User: The target is the histone acetyltransferase Rv0428c-like SH3 domain-containing protein from Propionibacteriales.

Target sequence: MQLTPAHLGERVVVRRILPGESGPSGGPAMTDVLGVLEEWGQDTIRVRRADGLLVEIALADAVSGKPIPPPPQPHRRRRPAPE

Starting minibinder: HLSAYEKRFLRYFKKLSPKMSESQKKEAIKNIDNYKKKGGSVEDIFYMYLSVKDVLKVIKELQ

Predicted starting complex, target first:
Amino acid sequence: MQLTPAHLGERVVVRRILPGESGPSGGPAMTDVLGVLEEWGQDTIRVRRADGLLVEIALADAVSGKPIPPPPQPHRRRRPAPE
Amino acid sequence: HLSAYEKRFLRYFKKLSPKMSESQKKEAIKNIDNYKKKGGSVEDIFYMYLSVKDVLKVIKELQ
């Protein structure tokens, strides 16, 4: 995995194993988590999604991860007006 | 629905087709909505299939 604690505060994508689930081809089910790397613990990381959800990922389940550029945001540098 | 930018990005997706299989392309298109729900953009899914450099090149061409 290319992520390190030096990437705290950066936008990242992490592909993780979903324990106890099978993927379409019969291997482990996986999903991608996209957001800001907010915490780096001893054996977990936490990624804050743009919708505000904080996702905790065990490092043992992280198949790959890397920092990615900020999204192109023509008008959404902050949260838009409340719904 | 896709924005005008997203439609243009996906049109350039055909130029990237030689680097991706038809299966990979279908998977990427199916997952676009999931990435957008997580606060990502249409190009964010391609970082899992293509190098960051290749994706950034397409983004630059669309500016």

Reply: All structures and effects described here come from computation, not from experiment.

User: What does the first step, L50M in a binder loop, do?

Reply: Computed binding goes down, so L50 stays. Methionine is longer and more flexible than leucine, but neither design can be placed reliably on the target, so contacts cannot explain the drop.

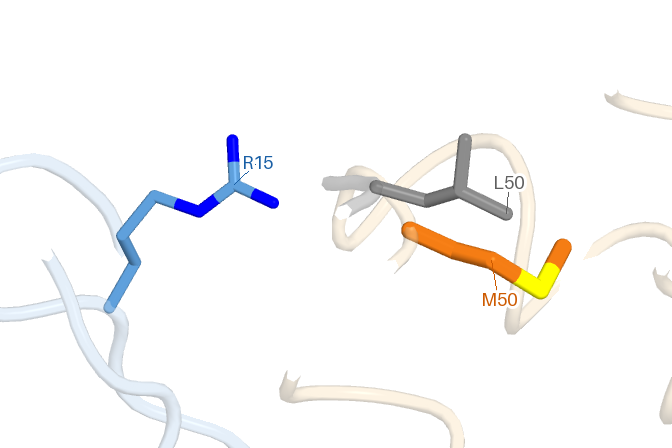
L50M near target R15, with the old binder laid onto the new pose, the old side chain gray, the new one orange and the target blue. Dashes in these pictures mark polar contacts in a single prediction; the discussion ignores those that don't recur across predictions.

User: What about K38D, in helix 2?

Reply: It is predicted to improve binding and gives the best design so far. The binder now has a defined pose, with D38 forming a salt bridge to target R49. The lysine probably repelled that arginine, whereas aspartate complements its charge.

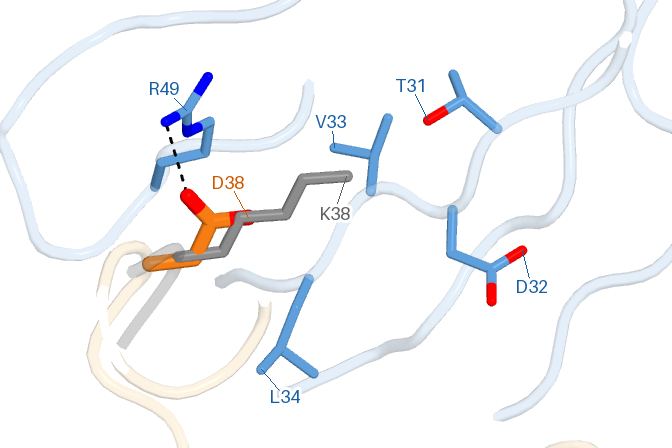
K38D with target T31, D32, V33, L34 and R49.

User: With D38 in place, how does M48W in helix 3 fare?

Reply: It scores about level, and M48 is retained. Methionine rests against target V13 and R15. Tryptophan also reaches target D32, S64 and K66 and hydrogen-bonds to D32, but binder L50 loses its backbone hydrogen bond to K66. The gains and the loss may cancel.

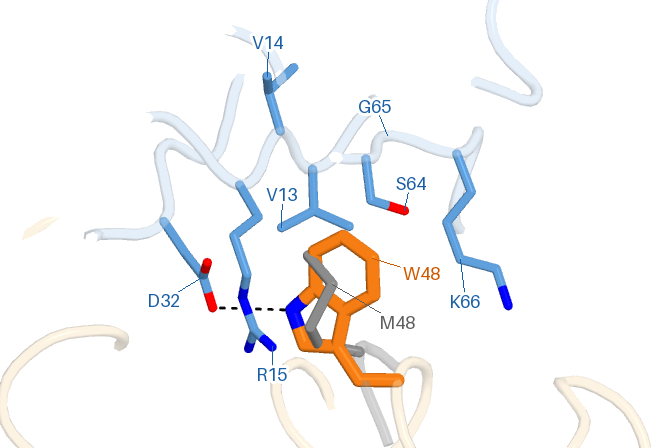
M48W with target V13, R15, D32, S64 and K66.

User: And G40Y, in the loop after helix 2?

Reply: Computed binding is essentially unchanged, so the mutation is set aside. Glycine only grazes target R11 and L34, while tyrosine lies against target L34 and R49 and hydrogen-bonds to the L34 backbone. The pose shifts: binder V52 gains contact with target I68, but binder Y35 loses its hydrogen bond to target D32. Binder M48 trades packing against target V13 and R15 for contact with D32 and a backbone hydrogen bond to R15. The result looks like an even exchange.

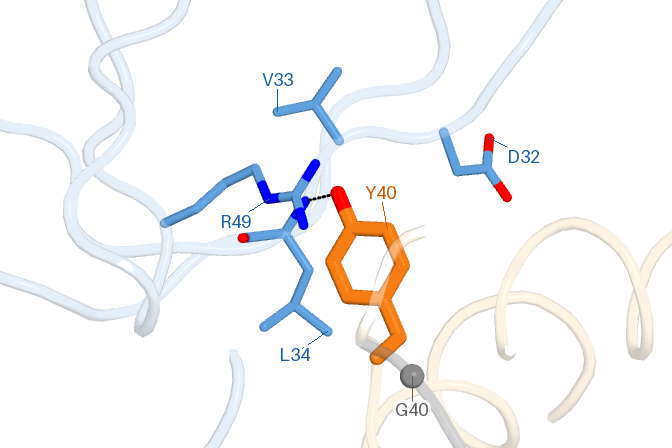
G40Y with target L34 and R49, the old binder laid onto the new pose.

User: What happens with Y47K, in helix 3?

Reply: The modelled interface deteriorates sharply, and Y47 stays. Tyrosine sits against target I68 and P69, with a backbone hydrogen bond to target K66. With lysine, no reliable pose emerges. A flexible, charged side chain is probably a poor substitute for a ring on this nonpolar patch.

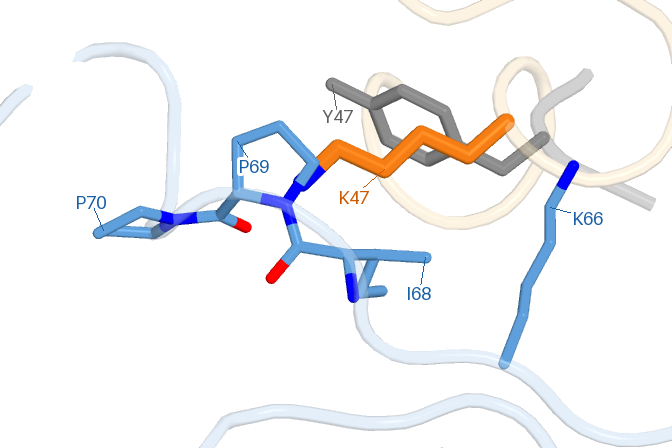
Y47K laid onto the earlier pose, with target K66, I68, P69 and P70.

User: And Y49G, in the same helix?

Reply: It scores far below the best design so far and is dropped. The tyrosine only brushes target R15, yet with glycine the binder's placement becomes uncertain. So faint a contact explains little. Glycine may destabilize the helix or remove packing within the binder.

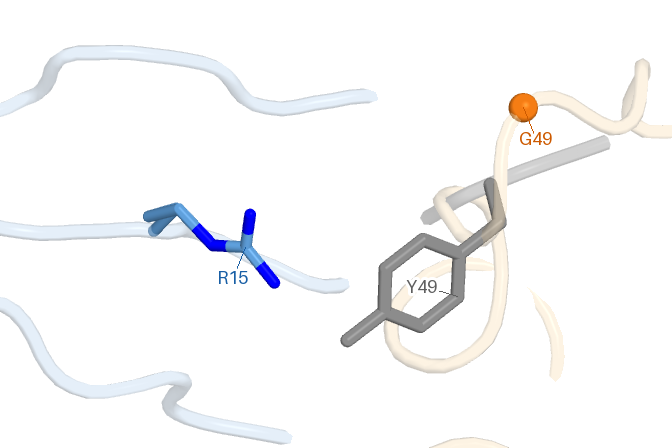
Y49G laid onto the earlier pose, beside target R15.

User: What does E27D do in helix 2?

Reply: Predicted binding hardly moves, and E27 remains. Glutamate makes marginal contact with target R15, and the shorter aspartate has no lasting partner, so there seems to be little to lose.

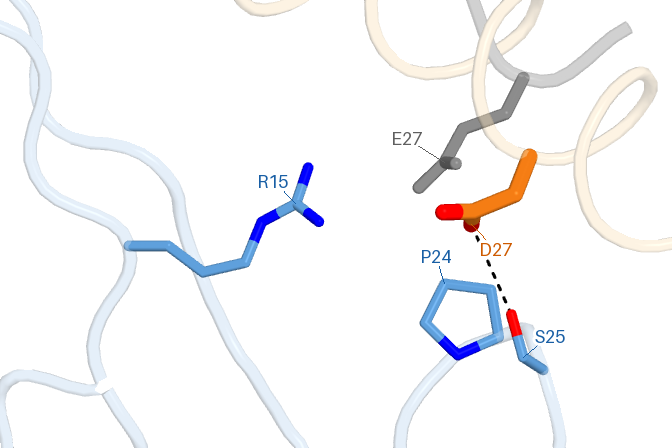
E27D with target R15, P24 and S25.

User: And E27Y at that position?

Reply: It is equivalent by the score and is not adopted. Tyrosine replaces the faint contact with target R15 by hydrogen bonding to the backbone of target M30 and T31. This position appears to tolerate quite different side chains.

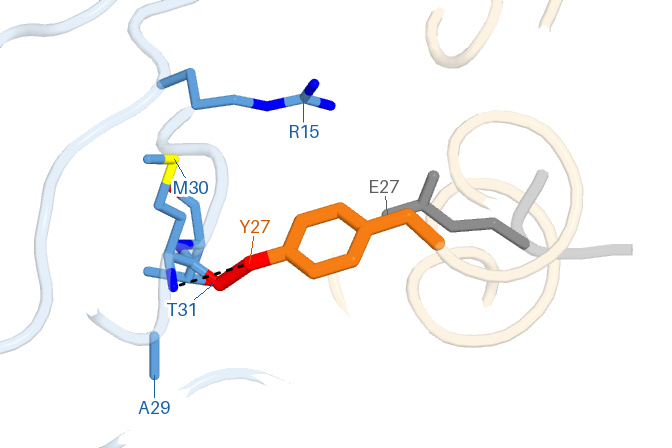
E27Y with target R15, A29, M30 and T31.

User: Back in helix 3, what about M48D?

Reply: It is predicted to impair binding severely, so methionine stays. M48 covers target V13 and R15, whereas the aspartate variant has no dependable pose. Since tryptophan is tolerated, the site probably needs nonpolar bulk, which a short, charged group cannot supply.

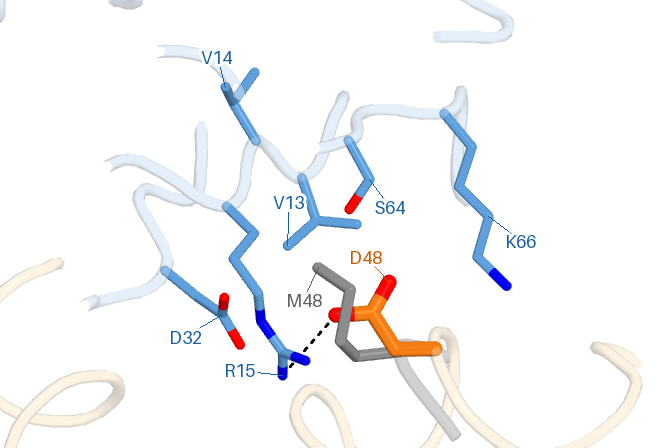
M48D with target V13, R15, D32, S64 and K66.

User: How does D44Q, also in helix 3, compare?

Reply: It is far inferior by the score and is discarded. D44 forms a salt bridge with target R11 and touches target L34, while the glutamine variant cannot be placed with confidence. Either the lost charge or the added length could be responsible.

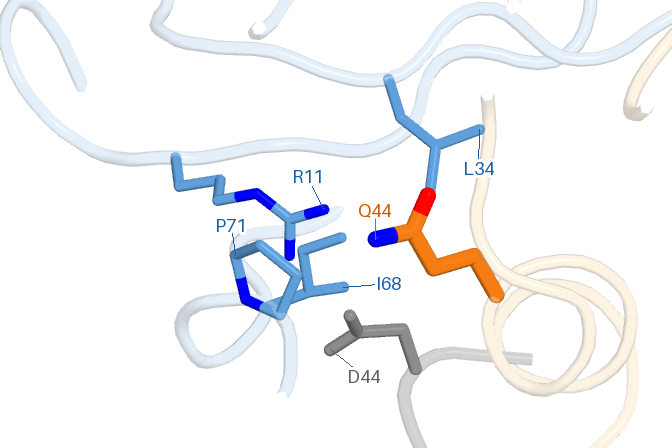
D44Q with target R11, L34, I68 and P71.

User: And D44A?

Reply: Computed binding holds about steady, and D44 is kept. Alanine loses the salt bridge but still touches target L34. Meanwhile, binder E27 gains a salt bridge to target R15, binder N34 a hydrogen bond to the target's D32 backbone, and binder Y35 contact with target L34. These may compensate. Charge loss alone therefore cannot explain the glutamine result, and a short side chain may simply fit better.

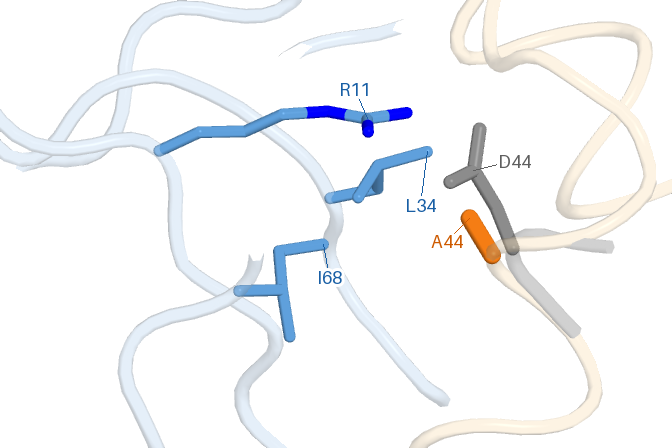
D44A with target R11, L34 and I68.

User: What does the step K19L, in helix 1, bring?

Reply: Computed binding goes up, and L19 joins D38 in the best design so far. Neither lysine nor leucine consistently touches the target, although binder E27 gains a salt bridge with target R15. The effect seems indirect, perhaps through the packing of the binder's helices.

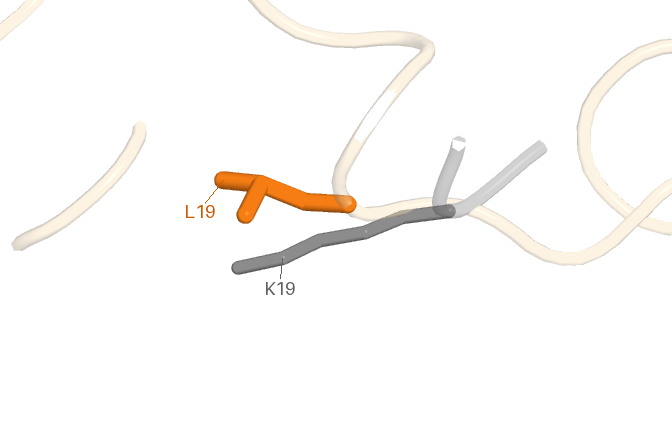
K19L, with no target residue close enough to draw.

User: What about L62R, in helix 4?

Reply: It scores on a par with the best design so far, so L62 stays. Neither side chain steadily engages the target. Binder L56 loses its contact with target P69, at no evident cost.

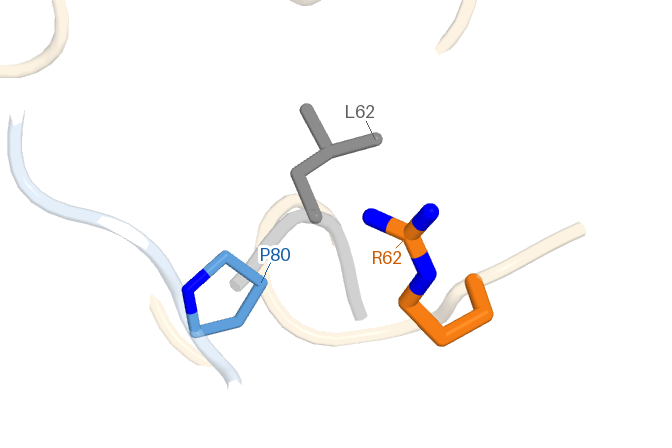
L62R near target P80, the old binder laid onto the new pose.

User: And S41Y, in the loop before helix 3?

Reply: Computed binding goes down steeply, and S41 remains. Serine skims target P71 and P72, while tyrosine packs against both, and binder M48 gains contact with target D32. However, binder Y35 loses both its hydrogen bond and its packing with D32. That loss may outweigh the new contacts.

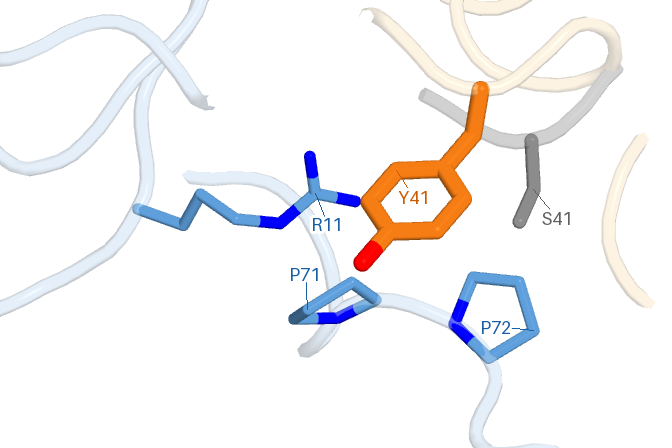
S41Y with target R11, P71 and P72.

User: How does the neighbouring mutation G40W fare?

Reply: The modelled interface improves greatly, making this the best design so far. Glycine has no persistent contact, whereas tryptophan spreads over target strand residues V13, D32, V33 and L34, and binder M48 gains contact with D32. The broad indole probably covers surface that glycine leaves bare. Tyrosine, tried before K19L, shifts the pose without benefit, so an aromatic ring alone may not suffice.

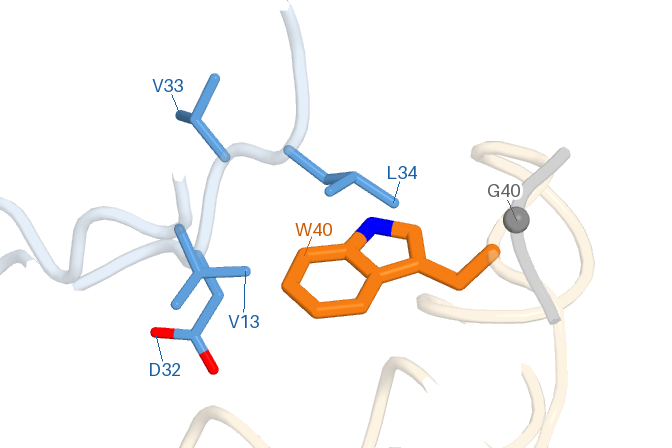
G40W with target V13, D32, V33 and L34.

User: What about I32L, in helix 2?

Reply: Predicted binding stays much the same, and I32 is retained. The two side chains are similarly nonpolar, and neither maintains contact with the target.

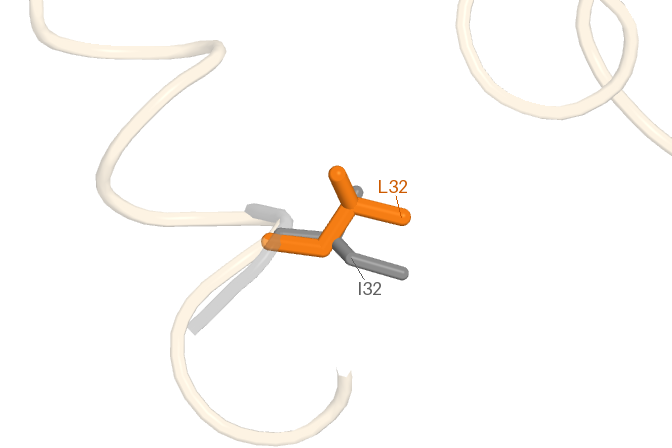
I32L, with no target residue near enough to show.

User: Which design is best overall?

Reply: The one carrying K19L, K38D and G40W, which scores far above the start and has a confidently predicted interface.

Its sequence: HLSAYEKRFLRYFKKLSPLMSESQKKEAIKNIDNYKKDGWSVEDIFYMYLSVKDVLKVIKELQ

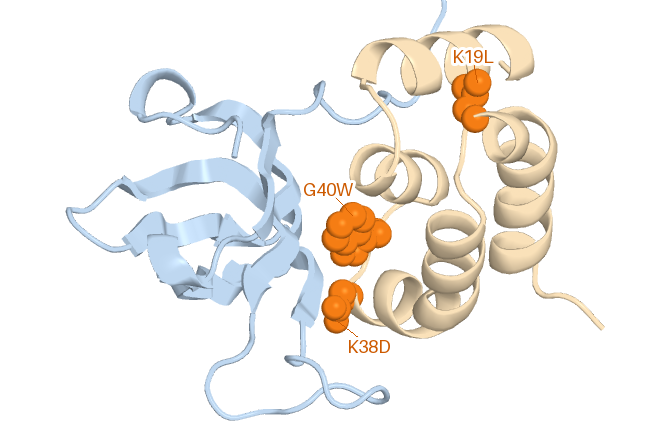
The final complex, with the target pale blue, the binder pale orange and the K19L, K38D and G40W side chains as orange spheres.

User: What does this target want from a binder?

Reply: The predictions favor acidic residues facing its arginines: binder D38 with target R49, binder D44 with target R11, and binder E27 with target R15. The case for D38 is clearest, since position 44 also accepts alanine and position 27 tyrosine.

They also favor large nonpolar side chains: binder W40 and M48 over the target strands around V13 and D32, and binder Y47 and V52 against target I68 and P69. Hydrogen bonds link binder Y35 to target D32, binder Y49 to target R15, and the backbone at binder Y47 and L50 to target K66. Away from the interface, leucine is preferred to lysine at binder position 19.

In the binder, the predictions argue against lysine at 47, aspartate at 48, glycine at 49, glutamine at 44 and tyrosine at 41, and less certainly against methionine at 50.